Shaping a minibinder for GDP-mannose pyrophosphatase

A protein surface that mixes small hydrophobic patches with charged side chains and exposed backbone poses a problem of balance. Covering nonpolar groups is generally favorable, but any polar group stripped of water needs a new partner. The target here, a GDP-mannose pyrophosphatase from Planctomycetota, presents such a surface across a helix, strands and loops. The binder has 74 residues, with two helices joined by a loop.

Target sequence: MDPSEDEELAWQGAHLHVNRRGAWEFVSRNSRRSAVGIVAVHEDLRVVLVEQFRPPVGRRLIELPAGLAGDIVGAENEDLIVAAKRELVEETGYVAAEWRLLVHGYSSPGLTDESITLFLAQGLERISQGGGVEGESIQIHEIPMDHILTWLRERKQSTDLKLLAALFAAREAIEQPRS

Starting binder sequence: SRRTVRRLAKFIDVVGEMITELIIQIKSPKVSEKNKKELRKRLRFFIKVAQKLIARKAEAEARIANGLDPADDD

Predicted structure:
Amino acid sequence: MDPSEDEELAWQGAHLHVNRRGAWEFVSRNSRRSAVGIVAVHEDLRVVLVEQFRPPVGRRLIELPAGLAGDIVGAENEDLIVAAKRELVEETGYVAAEWRLLVHGYSSPGLTDESITLFLAQGLERISQGGGVEGESIQIHEIPMDHILTWLRERKQSTDLKLLAALFAAREAIEQPRS
Amino acid sequence: SRRTVRRLAKFIDVVGEMITELIIQIKSPKVSEKNKKELRKRLRFFIKVAQKLIARKAEAEARIANGLDPADDD
């Protein structure tokens, strides 16, 4: 089936819309830009994580630094890796010397067509305080990669599941040095 | 060290590319004035970041020139 032939608009918001395709209802972003996420790893294998309040779930979550490529209407031409570099600096205050693509995938394909591209960032340098842009309250944690799951359990704190998948991919990439 | 100077120069280049892209976006007729205001806030942030990096590079260069940091070049 060609997805575009049977698709109809069910509802339109300012930032997202609901489509219907046959018996399926799903969410799309109004821009078709992909999300990016960054596994930023220190040489001692501490991972830079962010904590912020997420209104859709009503909780503070532990997540990767993340954002959308081309998130400003009229300025959608931003490349995925450029968006990832920007989001890392804005949220955490870090720049990174090395960047590798880890994986491209879908966030929740039973509910949305959102995709995400995950990058590994290494050679970190702190150049500002981070904490996000005005109106955001982003707390930064720097946790040894091997302790993150235990750390989350001890805090009894919710996480974005993409974090765990990203850490798996990052560990594999780090064990295979860049040639 | 000279390795430090080279890393800071690379970071300055990366931030410079972001600044250039933001200027292009701010000049675009496709972007509303409200959204240009947001882009200008982002631009000011990265200009401050670039200024900090340039200052840190100058300090690292001065330390090498004054013999305070040994050169550990590749």
């Amino acid at each position: 089936m060609d997805p575009s032939e049977d698709e109809e608009l069910a509802w339109q918001g300012a930032h997202l819309h609901v489509n219907r395709r046959g018996a399926w209802e799903f969410v799309s972003r109004n821009s078709r830009r992909s999300a990016v996420g960054i596994v930023a790893v220190h040489e001692d294998l501490r991972v830079v994580l962010v904590e912020q309040f997420r209104p859709p779930v009503g909780r503070r979550l532990i997540e990767l630094p993340a954002g959308l490529a081309g998130d400003i209407v009229g300025a959608e031409n931003e490349d995925l890796i450029v968006a990832a570099k920007r989001e890392l600096v804005e949220e955490t205050g870090y720049v990174a010397a090395e960047w590798r693509l880890l994986v491209h995938g879908y966030s929740s394909p039973g509910l949305t067509d959102e995709s995400i591209t995950l990058f590994l960032a290494q050679g970190l340098e702190r150049i500002s305080q981070g904490g996000g842009v005005e109106g955001e309250s982003i707390q930064i944690h720097e946790i040894p990669m091997d302790h993150i799951l235990t750390w989350l359990r001890e805090r009894k704190q919710s996480t974005d599941l993409k974090l765990l998948a990203a850490l798996f991919a990052a560990r594999e990439a780090i064990e295979q040095p860049r040639s | 060290s000279r390795r430090t100077v080279r890393r800071l120069a690379k970071f300055i280049d990366v931030v410079g590319e972001m600044i250039t892209e933001l200027i292009i976006q701010i000049k675009s007729p496709k972007v509303s004035e409200k959204n240009k205001k947001e882009l200008r806030k982002r631009l000011r942030f990265f200009i401050k970041v670039a200024q900090k990096l340039i200052a840190r590079k100058a300090e690292a260069e001065a330390r090498i020139a004054n013999g305070l940091d040994p050169a550990d070049d590749d």

All structures and outcomes described here are model predictions, and none comes from an experiment. Each candidate is made from the current lead, the best design up to that point, and is compared with it. Residues belong to the binder unless identified as the target's.

1. The first candidate carries F11→Q, and the predicted result is a large gain in binding over the starting design. With phenylalanine at this helix 1 position, the binder cannot be placed reliably on the target. Q11 lies against target V95, A97 and E125 and hydrogen-bonds to the backbone of target G123. An amide probably suits this spot because it can cover nonpolar surface while satisfying a backbone group, which a phenyl ring cannot do. This candidate becomes the current lead.

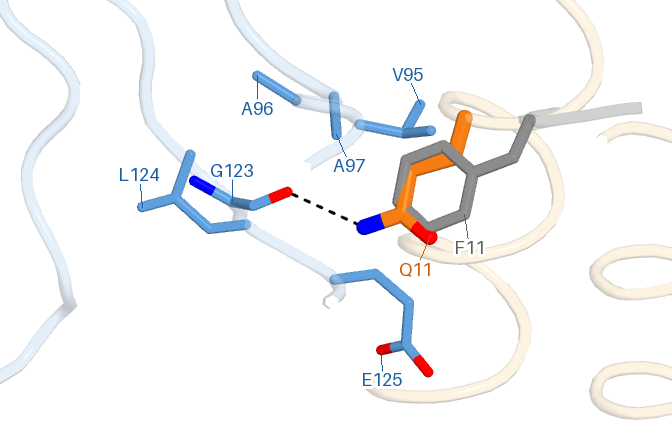
F11→Q beside target V95, A97, G123 and E125, with the old side chain in gray, the new one in orange and target residues in blue. Each close-up shows one of several predicted models, with close polar atoms joined by dashes; a bond that most other predictions lack is treated as absent in the text.

2. With R7→E, predicted binding goes down sharply. R7, on helix 1, rests against target G123, whereas the E7 candidate has no dependable docked arrangement from which to read contacts. Target E43 and E125 are nearby, so a reasonable inference is that reversing the charge brings repulsion. R7 stays.

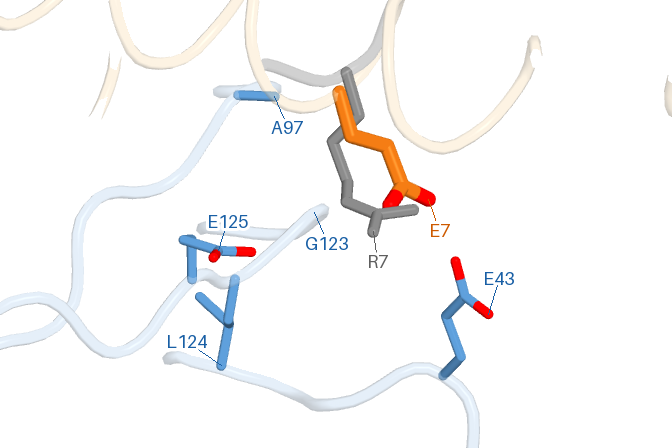
R7→E, with the candidate laid onto the earlier design's pose, near target E43, G123 and E125.

3. For F46→I + K52→F, the model expects binding to fall. On helix 2, F46 covers target R86 and V89, while the smaller I46 only grazes that valine. F52 keeps the lysine's contact with target I127 but cannot hydrogen-bond to its backbone. Although F45 gains contact with target E90, R56 loses its packing against target E125 and I127 and its bond to the backbone of target R126. Either swap could be responsible, and neither is kept.

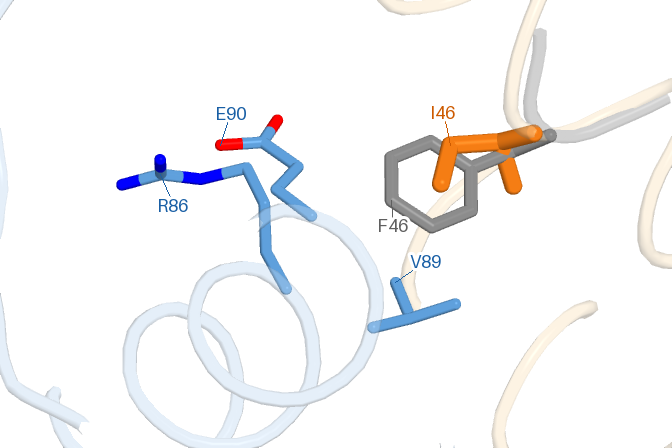
F46→I beside target R86, V89 and E90.

4. The E17→K + E21→D candidate is assessed next, and its computed binding is far weaker than that of the current lead. On helix 1, E17 forms a salt bridge with target K85, and both glutamates touch target V82. K17 finds no lasting partner, and the shorter D21 scarcely reaches the valine. Replacing an attractive charge pair with a repulsive one is a likely cause, although the swaps are not separated. Both are dropped.

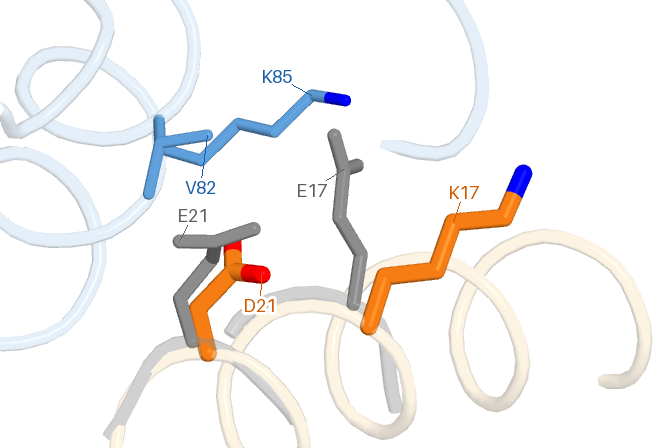
E17→K + E21→D beside target V82 and K85.

5. Set against the current lead, T4→Y ranks about equally for predicted binding. T4, early in helix 1, makes no persistent contact, while Y4 leans on target E125 and hydrogen-bonds to it. R7 also gains a salt bridge with target E43, but R56 loses its packing against target E125. The gains and the loss may offset one another, so an added hydrogen bond need not improve a design. T4 is retained.

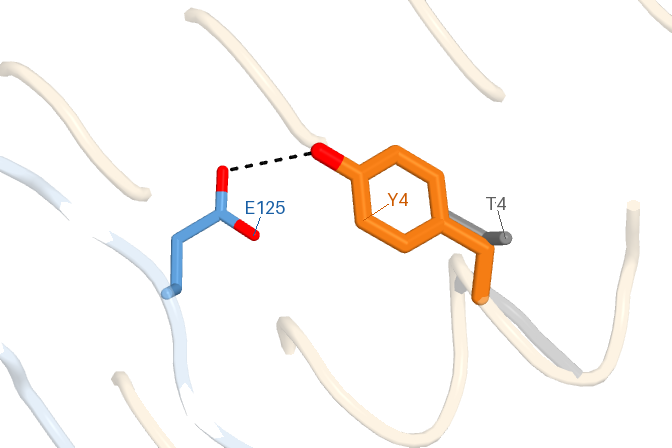
T4→Y beside target E125.

6. When binding is modelled for V49→L + R56→K, the result is a large loss. On helix 2, L49 preserves the valine's contact with target I127 and also reaches target V89. K56 still touches target E125 and forms the salt bridge to it, but lacks the arginine's contact with target I127 and its hydrogen bond to the backbone of target R126. The broad guanidinium group may therefore supply more than charge, though crowding by leucine cannot be excluded. The current lead stands.

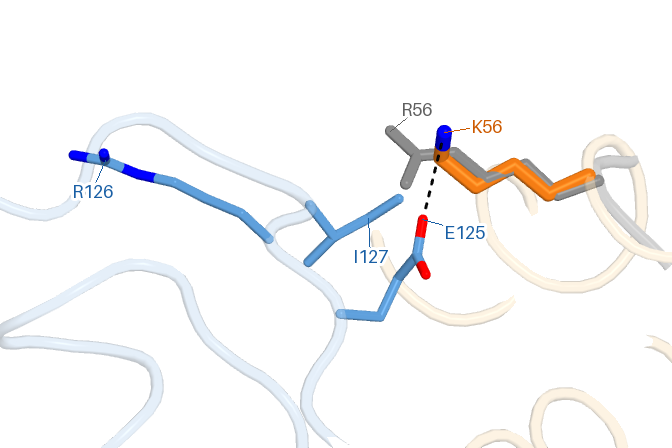
R56→K beside target E125, R126 and I127.

7. With V31→R, expected binding drops steeply. V31 sits in the binder's loop against target G74, and R31 trades that contact for a salt bridge with target E76. Its neighbors rearrange: Q25 moves from target A75 to target G74, and N35 loses target I72 and its bond to the backbone of target V73, although N35 and L39 now lie against that valine. An exposed salt bridge seemingly cannot repay the disturbed fit. V31 stays.

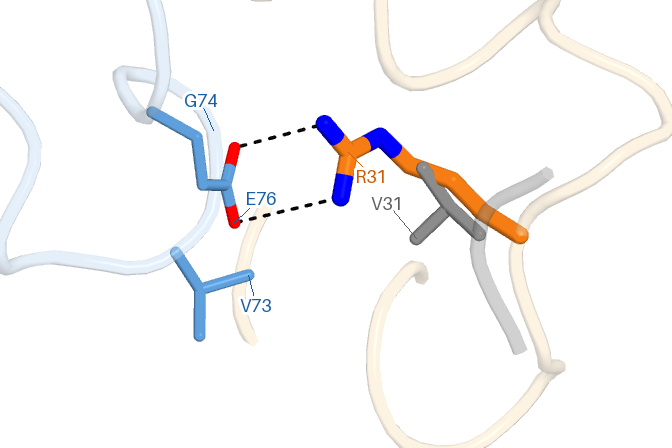
V31→R, with the old binder laid onto the new pose, near target V73, G74 and E76.

8. For I24→R + E38→K, the model expects binding to rise. I24, on helix 1, has no regular partner, whereas R24 hydrogen-bonds to target N77. On helix 2, E38 only brushes target I72, and K38 makes no sustained contact. Elsewhere F46 gains target E90, while N35 loses its bond to target V73 and K52 its packing against target I127. Both swaps add positive charge near an acidic target loop, which may help, but neither can be credited alone. This candidate becomes the current lead.

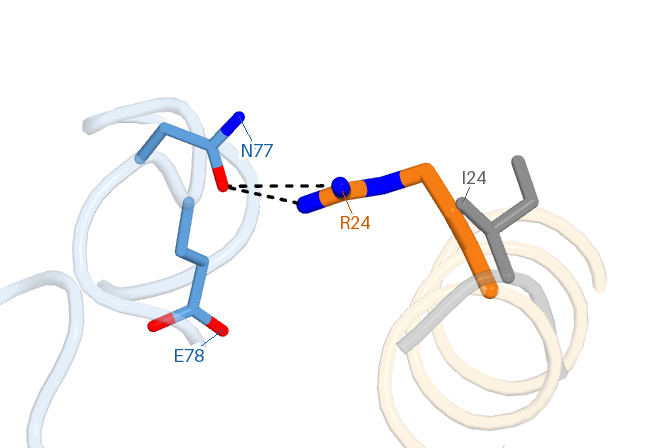
I24→R beside target N77 and E78.

9. Compared with the current lead, Q11→L ranks lower for predicted binding. Leucine keeps the contacts with target V95, A97 and E125 and adds target A96, but it cannot hydrogen-bond to target G123. N35 regains its bond to target V73, while V15, E21 and F46 lose contact with target V95, V82 and E90, respectively. Together with the starting phenylalanine, this suggests that hydrophobic coverage is a poor substitute for the amide. Q11 is retained.

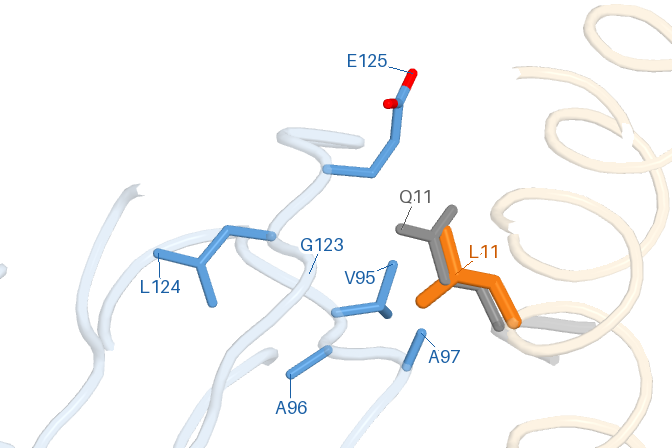
Q11→L beside target V95, A96, A97, G123 and E125.

10. Binding is next computed for E59→D, and the result is near parity with the current lead. Neither side chain at this helix 2 position engages the target consistently. Shortening it while keeping its charge presumably leaves the interface undisturbed. The swap is not carried forward.

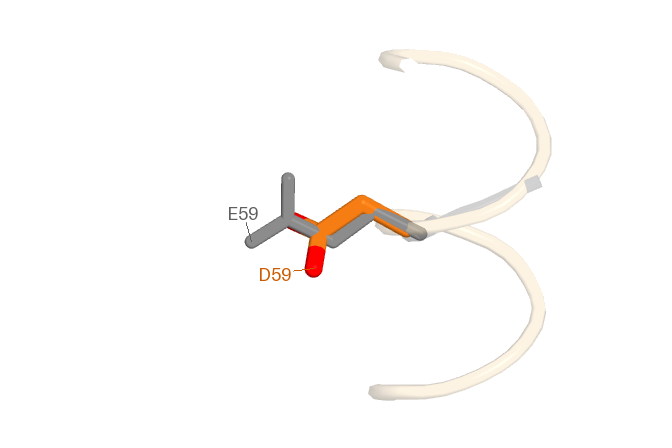
E59→D, with no target residue close enough to be drawn.

11. With L53→F, predicted binding goes down. Both side chains reach from helix 2 to target V95, E125 and I127, so their own contacts do not explain the difference. However, L8 and Q11 lose touch with target E125, and F46 with target E90. The larger, rigid ring may hold neighboring residues away from the surface. L53 stays.

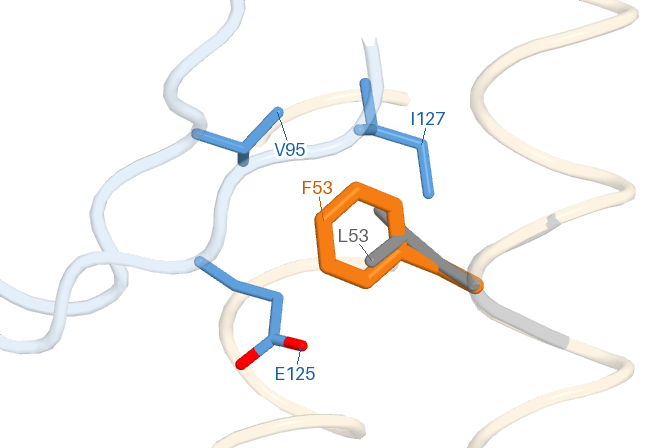
L53→F beside target V95, E125 and I127.

12. For K10→R + Q11→E, the model expects binding to fall a long way. R10 keeps the salt bridge with target E98 but loses the lysine's packing against target A97 and E98. E11 still touches target V95 and A97, yet forfeits the bond to target G123 and puts a negative charge near target E125. Farther along, E17 loses its salt bridge with target K85. Exchanging a hydrogen-bond donor for a repelled carboxylate plausibly does harm, though R10 may contribute. Neither swap is kept.

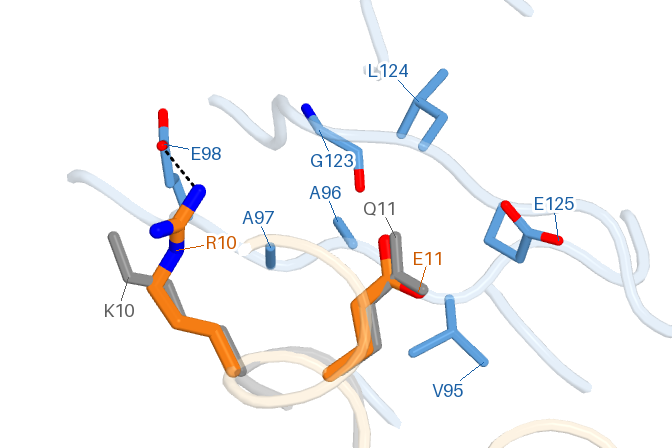
K10→R + Q11→E beside target V95, A97, E98, G123 and E125.

13. The R24→K candidate is assessed here, and its modelled binding is about on par with that of the current lead. Lysine gives up the hydrogen bond to target N77 and finds no stable replacement, while N35 recovers its bond to the backbone of target V73. The arginine's bond thus appears dispensable, at least when the positive charge remains. The current lead keeps R24.

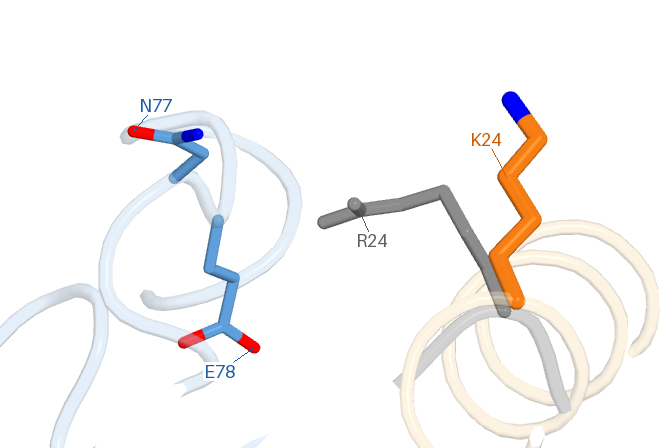
R24→K beside target N77 and E78.

14. Benchmarked against the current lead, M18→V ranks higher for predicted binding. Both residues, on helix 1, lie against target K85 and R86, whose long side chains offer nonpolar stems. The local contacts therefore do not explain the gain, although K52 recovers its packing against target I127. Compact valine may let the binder settle better, and it has less flexibility to lose than methionine. This candidate becomes the current lead.

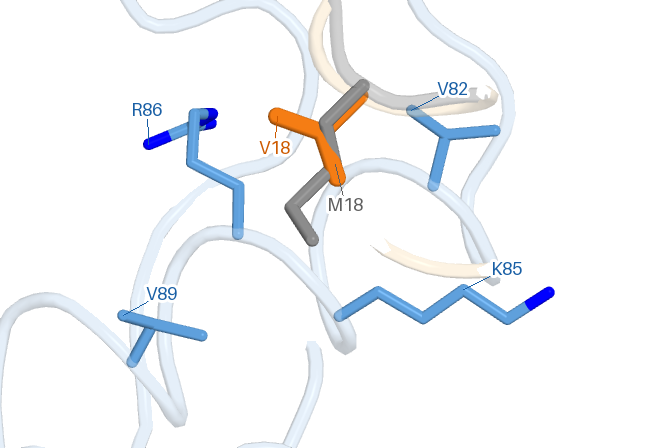
M18→V beside target V82, K85, R86 and V89.

15. For R24→K + K48→E, the computed result is binding roughly level with the current lead. K24 again lacks the hydrogen bond to target N77, and position 48 on helix 2 has no consistent target partner with either charge. The reversal is probably tolerated because it lies outside the interface. Neither swap is adopted.

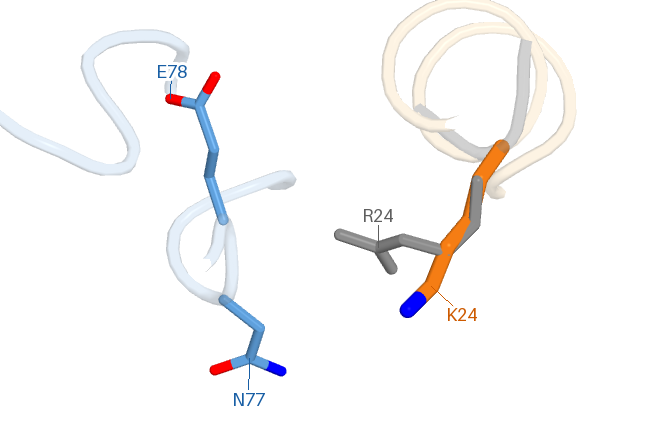
R24→K near target N77 and E78.

16. With E21→Q + R24→K, predicted binding stays about where it is. Q21 keeps the contacts with target E78 and V82, removes the like-charge pairing with the former, and hydrogen-bonds to the backbone of target N77 as position 24 releases that residue. Q25 and N35 gain bonds to the backbone of target A75 and V73, respectively, while K30 leaves target G74. The contacts look improved overall and do not readily explain the tie. The current lead stands.

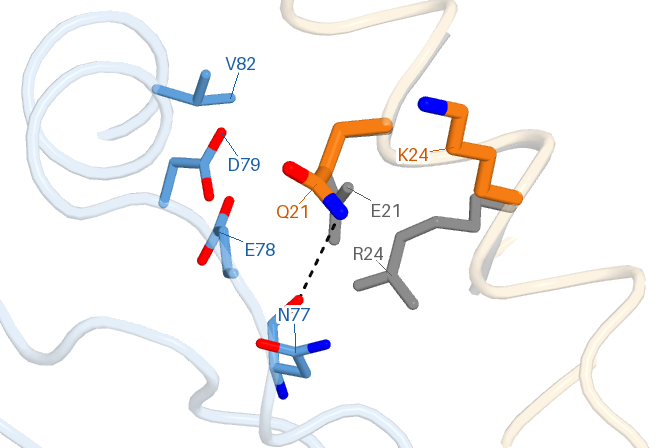
E21→Q + R24→K beside target N77, E78, D79 and V82.

17. For K30→L, the model expects binding roughly to hold. Lysine and leucine both rest against target G74 from the binder's loop, which suggests that this contact does not depend on charge. K30 is retained.

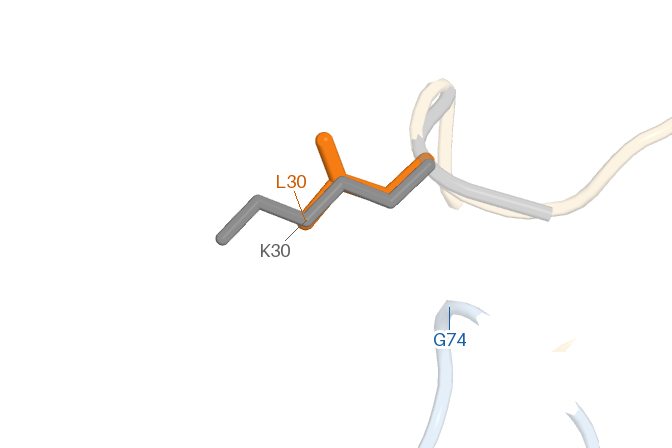
K30→L beside target G74.

The best design overall is candidate 14, which carries F11→Q + M18→V + I24→R + E38→K. It is predicted to bind far better than the starting design, and its interface is modelled with confidence.

Final binder sequence: SRRTVRRLAKQIDVVGEVITELIRQIKSPKVSEKNKKKLRKRLRFFIKVAQKLIARKAEAEARIANGLDPADDD

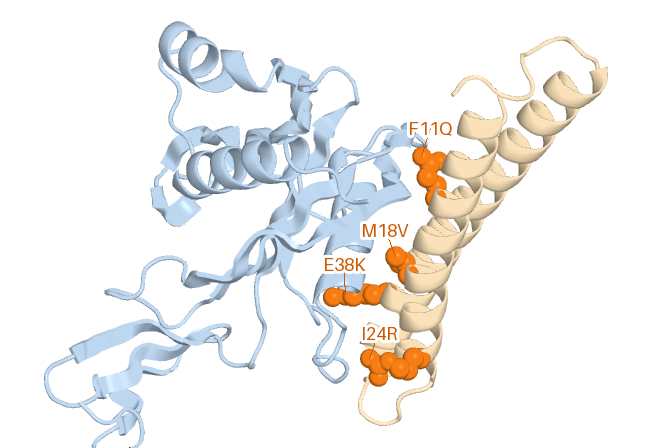
The whole final complex, with the target in pale blue, the binder in pale orange and the side chains that differ from the start as orange spheres.

The predictions favor a binder that combines close nonpolar contact with hydrogen bonds to the target's backbone. On helix 1, they prefer a neutral amide at position 11 for target G123, arginine at 7 near target E125, and compact valine at 18 against target K85 and R86. On helix 2, they prefer leucine to phenylalanine at 53, over target V95 and I127. Paired swaps give more tentative support to K10 facing target E98, E17 facing target K85, an aromatic ring at 46 over target R86 and V89, and K52 and R56 bonding to the backbone of target I127 and R126.

Near the target's acidic loop, the predictions favor valine at 31 and basic residues at 24 and 38 taken together. Positions 4, 30, 48 and 59 tolerate the swaps tried. The changes to avoid are acids at 7 or 11, a purely hydrophobic residue at 11, added bulk at 31 or 53 and, probably, a positive charge at 17 or the loss of arginine at 56.